Mutating a nanobody against a Synechocystis DUF2808 protein

The nanobody covered a patch of strands and loops on the DUF2808 domain-containing protein from Synechocystis. This surface mixed aromatic, aliphatic, polar and positively charged side chains, and included the end of the target chain. All structures and binding effects described here came from computation, not experiment.

Target sequence: MTRPIPPDLGKIAGLAIASGVALMAFSGDFAMETVVVEAGELRGGVRFFSRPPQLVDSITTFNAVSIPAAKYYFTIALPEQAGEPLDRVVFQQQPNPDPINFYPEQTFAFFGDRHNRGQEIALESVNWDKTAGKITVTFAQAIAPGTIITIGLKPWKNPDVPGVYQFRVFALPPGTNSQAMDLGVARFQFYRGGTW

Starting nanobody: QVQLQESGGGLVQAGGSLRLSCAASGTIGSIDVMGWYRQAPGKERELVAGIDSDGDPAYADSVKSRFTISRDNAKNTVYLQMNSLKPEDTAVYYCAAKVEYGYDIRYWGQGTQVTVSS

Residues are numbered sequentially along each chain, not by an antibody scheme. Each variant was built on the best design so far, called the current lead, and compared with it.

The first mutation, K98T, replaced a lysine in the binder's CDR3 loop that hydrogen-bonded to the backbone of target Thr61. The variant showed a loss of predicted affinity. It could not be placed reliably on the target, but threonine was plausibly too short to reach where lysine had.

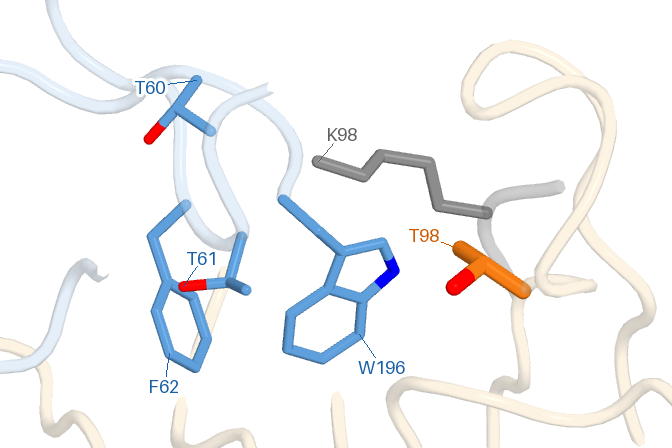
K98T near target Thr60, Thr61, Phe62 and Trp196, with the old side chain gray, the new one orange and target residues blue. Here and below, any dashes link polar atoms that lie close in one sampled model; the description keeps to bonds found in a majority of the models.

In A58I/Y103G, the residues replaced were CDR2 Ala58, which rested against target Phe62, and CDR3 Tyr103, which grazed target Asn63. Modelled affinity appeared higher, and this variant became the current lead. Ile58 reached target Ile67 and Trp196 as well as Phe62, Gly103 made no lasting contact, and the binder shifted. Fuller hydrophobic packing may have helped, although neither mutation was tested alone.

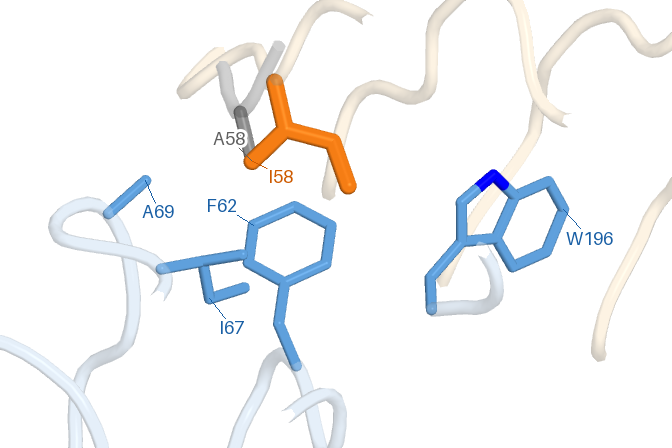
A58I with target Phe62, Ile67, Ala69 and Trp196.

P57I changed a CDR2 proline that only brushed target Ala69. The model expected binding to rise sharply, and the mutation was kept. Ile57 touched Ala69 just as lightly, so its own contacts did not explain the gain. Elsewhere, binder Tyr37 regained a hydrogen bond to the backbone of target Gly194, while binder Asp52 lost its salt bridge to target Lys71. Removing proline's backbone constraint perhaps let the loop settle differently.

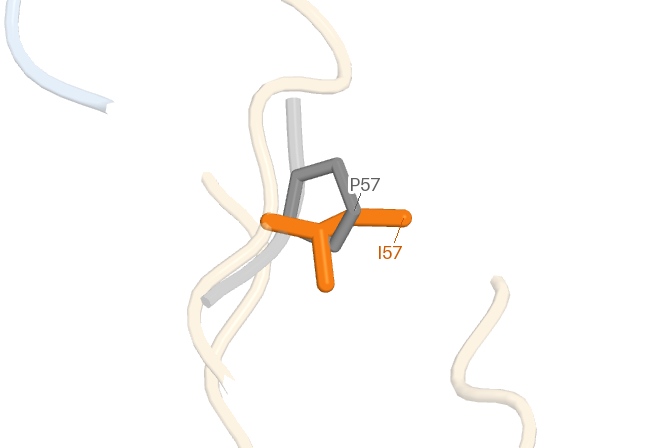
P57I, with no target residue near enough to be drawn.

I58W exchanged the CDR2 isoleucine lying against target Phe62, Ile67 and Trp196. Where this mutation was made, predicted affinity dropped steeply. Trp58 met target Ile67 and Pro68 but neither of the aromatic residues, suggesting that it was too bulky for the space isoleucine had filled.

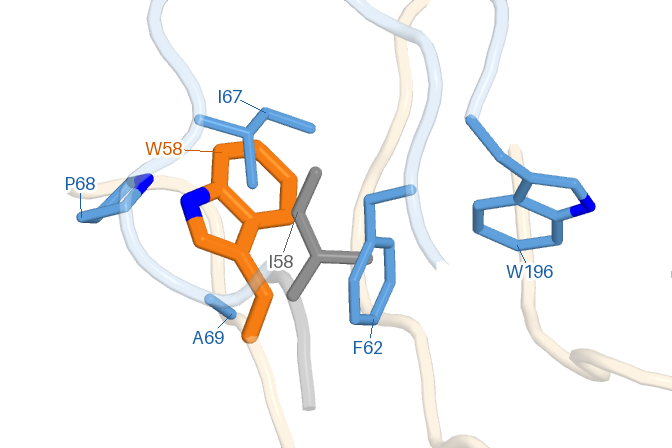
I58W with target Phe62, Ile67, Pro68, Ala69 and Trp196.

G35R/Y101R put arginines in place of CDR1 Gly35, at the edge of target Trp196, and CDR3 Tyr101, which lay across target Ile59, Thr60, Thr61 and Arg114. Computed binding trailed far behind that of the current lead, and no dependable complex emerged. Crowding near Trp196 or repulsion from Arg114 could have been responsible.

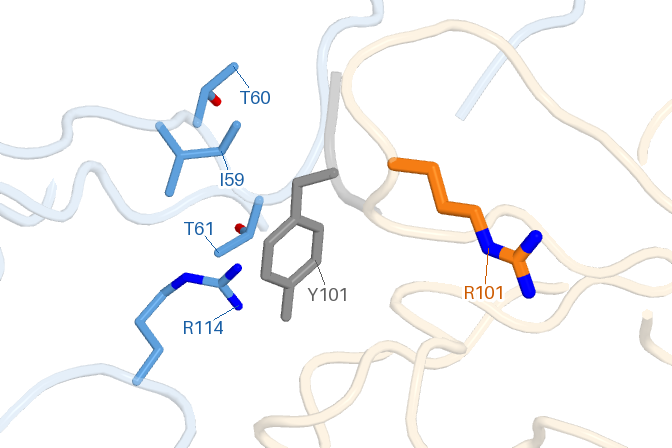
Y101R overlaid on the earlier pose, with target Ile59, Thr60, Thr61 and Arg114.

D54E lengthened a CDR2 aspartate that formed salt bridges with target Lys71 and Arg117 and a hydrogen bond with target Tyr73. The result was a gain in predicted affinity, and Glu54 was carried forward. It gave up Arg117, kept the Lys71 bridge and the Tyr73 bond, and also packed against Tyr73. The extra methylene probably improved the fit beside that ring while preserving the negative charge.

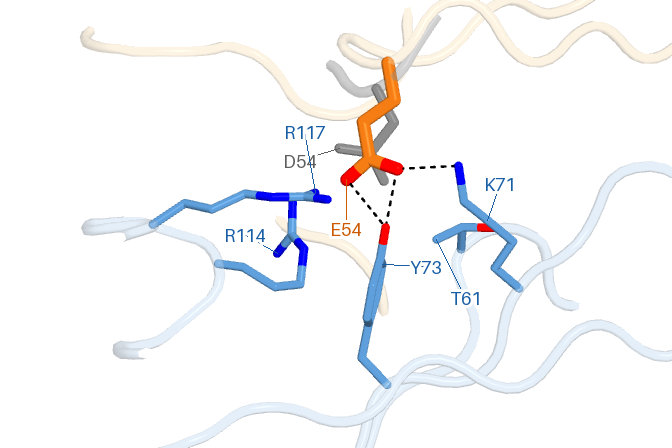
D54E with target Thr61, Lys71, Tyr73, Arg114 and Arg117.

D104Y replaced a CDR3 aspartate that had no stable partner on the target. Affinity seemed much lower in the model, which found no convincing binding arrangement. No lost contact of Asp104 accounted for this, so the loop's shape or charge may have mattered.

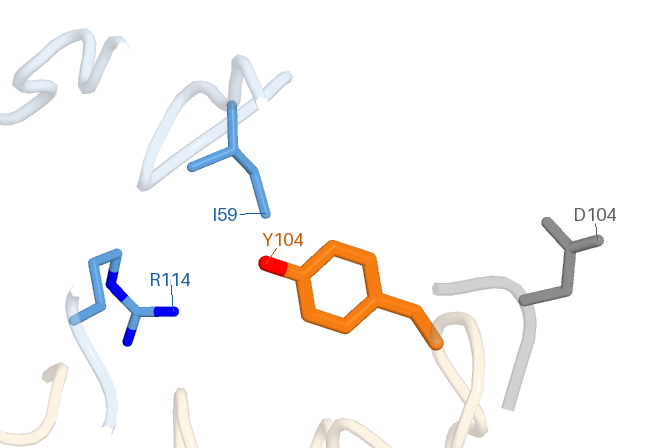
D104Y overlaid on the earlier pose, with target Ile59 and Arg114.

Y101I removed the CDR3 ring that covered target Ile59, Thr61 and Arg114. Binding was expected to fall heavily. The variant's position on the target was uncertain, but a short, branched side chain was likely a poor substitute for a broad, flat one.

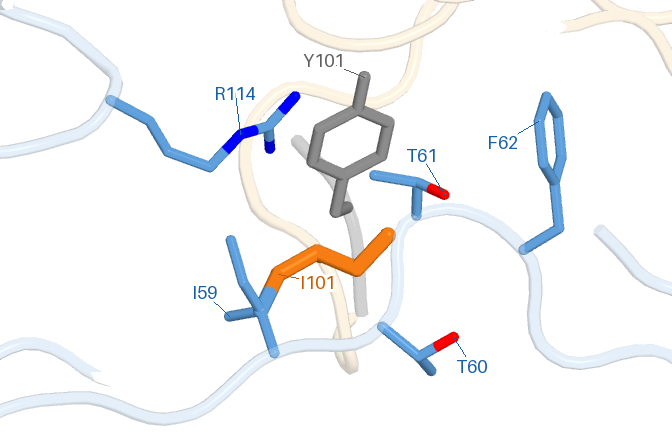
Y101I with target Ile59, Thr60, Thr61, Phe62 and Arg114.

Y101H swapped the same tyrosine, on target Ile59, Thr61 and Arg114, for a smaller ring. With this change, predicted affinity slipped. His101 held on to Ile59 and hydrogen-bonded to target Asp57, while binder Glu54 lost its polar links to target Lys71 and Tyr73. The new bond apparently could not make up for what was given away.

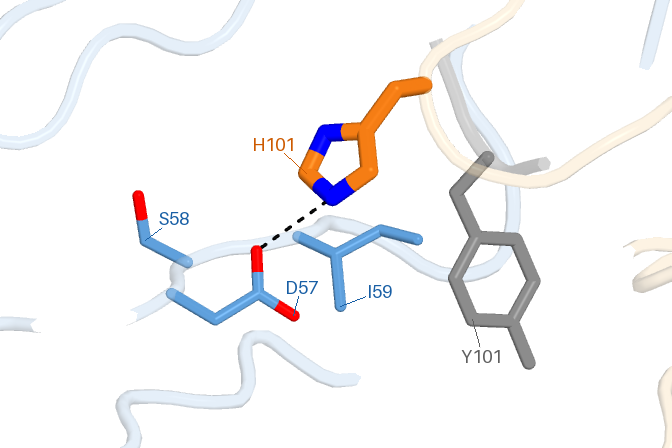
Y101H with target Asp57, Ser58 and Ile59, the old binder overlaid on the new pose.

D56E/A96V enlarged CDR2 Asp56, which touched target Phe62 and paired with target Lys71, and CDR3 Ala96, which sat against target Trp196. Modelled binding fell far short of the current lead's, with no trustworthy placement. Either site may have lacked room for a larger residue.

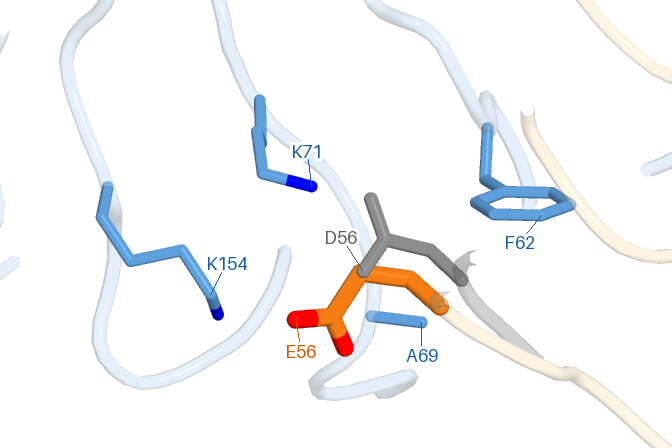
D56E with target Phe62, Ala69, Lys71 and Lys154.

Y101L put leucine where binder Tyr101 met target Ile59, Thr61 and Arg114. This brought a large loss of predicted affinity. Leu101 kept Ile59 and Arg114 but missed Thr61, and binder Glu54 came away from target Lys71 and Tyr73. Hydrophobicity alone seemed insufficient at this position.

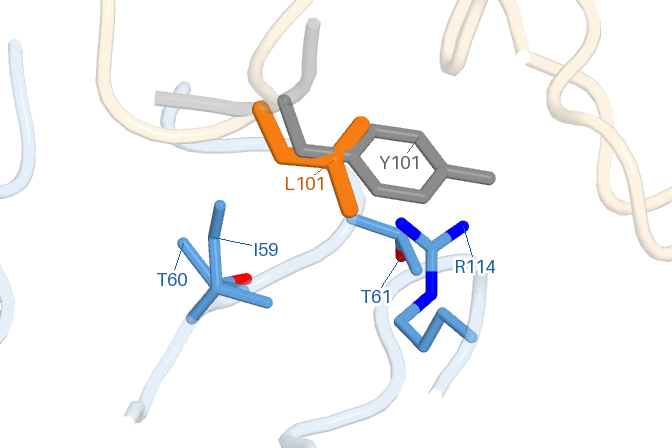
Y101L with target Ile59, Thr60, Thr61 and Arg114.

D56F/Y101F substituted phenylalanine for both binder Asp56, the partner of target Phe62 and Lys71, and binder Tyr101, on target Ile59, Thr61 and Arg114. Computed affinity looked far lower, and the complex could not be modelled with confidence. The variant lacked both a salt-bridging carboxylate and the tyrosine hydroxyl, so it did not establish whether the hydroxyl itself mattered.

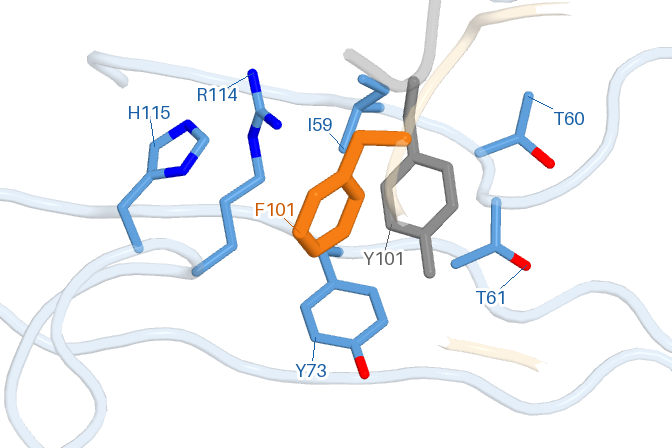
Y101F with target Ile59, Thr60, Thr61, Tyr73, Arg114 and His115.

G50P altered a CDR2 glycine in faint contact with target Trp196. The model expected binding to weaken. Pro50 packed against target Phe62 and Trp196, but binder Val33 lost Phe62 and binder Tyr37 lost target Gly194. Proline may have won its contacts by displacing neighbors or straining the backbone.

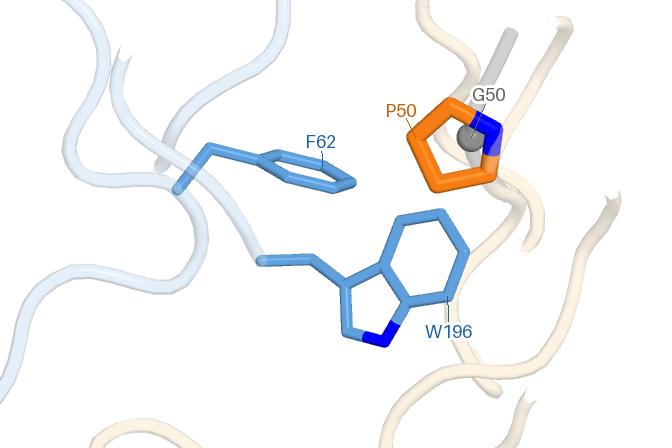
G50P with target Phe62 and Trp196.

G29F/D104Y introduced rings at CDR1 Gly29 and CDR3 Asp104, neither of which consistently touched the target. With both in place, predicted affinity plunged, and no reliable pose was found. D104Y alone had fared similarly, so Phe29 offered no evident rescue.

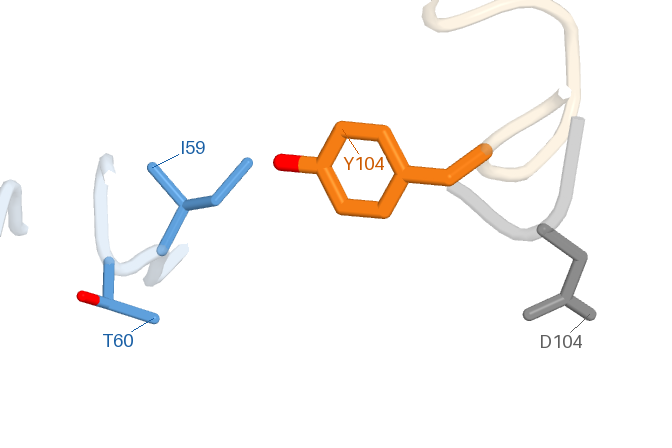
D104Y overlaid on the earlier pose, with target Ile59 and Thr60.

D104Y/R106D changed CDR3 Asp104 and Arg106, both without a steady target partner. Predicted binding surpassed that of the current lead, and both mutations were kept. Tyr104 lay against target Tyr191 and Gly194, while Asp106 made no persistent contact. Binder Lys98 gained hydrogen bonds to target Asn63 and Thr195, and the backbone of binder Gly103 bonded to Asn63, though binder Tyr37 let go of Gly194.

Because D104Y alone had done badly in this same lead, R106D was what made the tyrosine acceptable. It may have restored negative charge to the loop or changed its shape. R106D was never tried by itself.

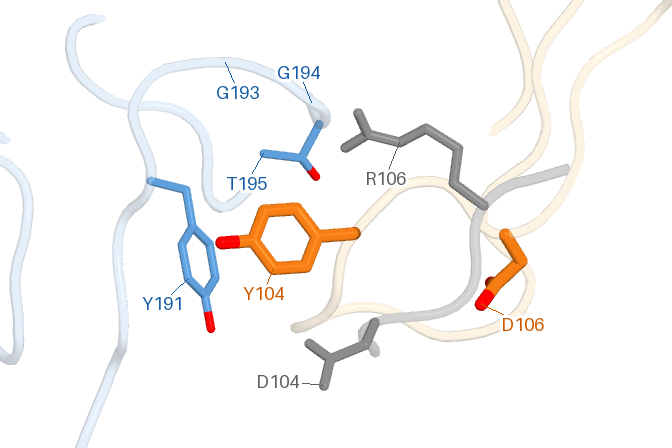
D104Y/R106D with target Tyr191, Gly193, Gly194 and Thr195, the old binder overlaid on the new pose.

Y101L/G102F replaced CDR3 Tyr101, spread over target Ile59, Thr60, Thr61 and Arg114, and its neighbor Gly102, whose backbone hydrogen-bonded to target Asn63. The variant suffered a large predicted affinity loss. Leu101 reached only Ile59 and Thr61, Phe102 merely skimmed Asn63, and binder Glu54 again lost its bonds to target Lys71 and Tyr73. Leucine had already been costly in an earlier lead, so the share due to Phe102 remained unclear.

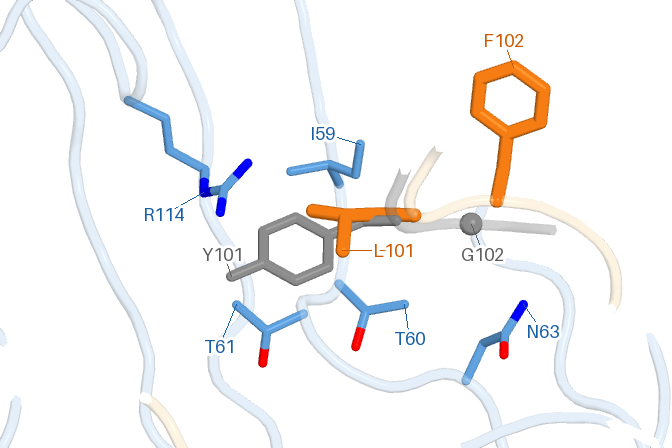
Y101L/G102F with target Ile59, Thr60, Thr61, Asn63 and Arg114.

The best design overall carried D54E/P57I/A58I/Y103G/D104Y/R106D. It was predicted to bind far better than the starting nanobody, with a confidently modelled interface.

Final nanobody: QVQLQESGGGLVQAGGSLRLSCAASGTIGSIDVMGWYRQAPGKERELVAGIDSEGDIIYADSVKSRFTISRDNAKNTVYLQMNSLKPEDTAVYYCAAKVEYGGYIDYWGQGTQVTVSS

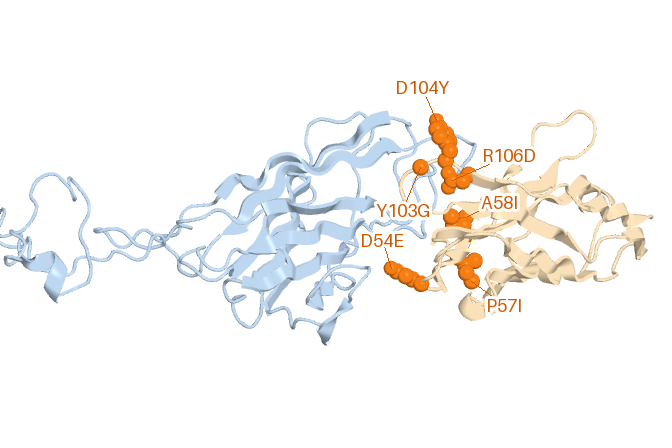
The whole final complex, with the target pale blue, the binder pale orange and side chains that differ from the start as orange spheres.

Taken together, the predictions favored a binder that fitted closely around target Phe62 and Trp196. Binder Val33 and Ile58 touched both, while Tyr37, Leu47, Ala96 and Ile105 lined the tryptophan. Position 58 suited a medium-sized aliphatic side chain, and position 57 preferred isoleucine to proline. Beside this core, the binder's acidic Glu54 and Asp56 paired with target Lys71, and its Asp32 with target Arg114.

In CDR3, the predictions favored a long hydrogen-bond donor, lysine, at 98 and a tyrosine at 101 lying across target Ile59 to Thr61 and Arg114. Binder glycines 102 and 103 offered their backbones to target Asn63, and tyrosine at 104 paid off only alongside aspartate at 106. The changes to avoid were shortening Lys98 to threonine, replacing Tyr101, and placing tryptophan at 58 or proline at 50. Larger residues at binder positions 35, 56, 96 and 102 were also suspect, though they were tried only in double mutants.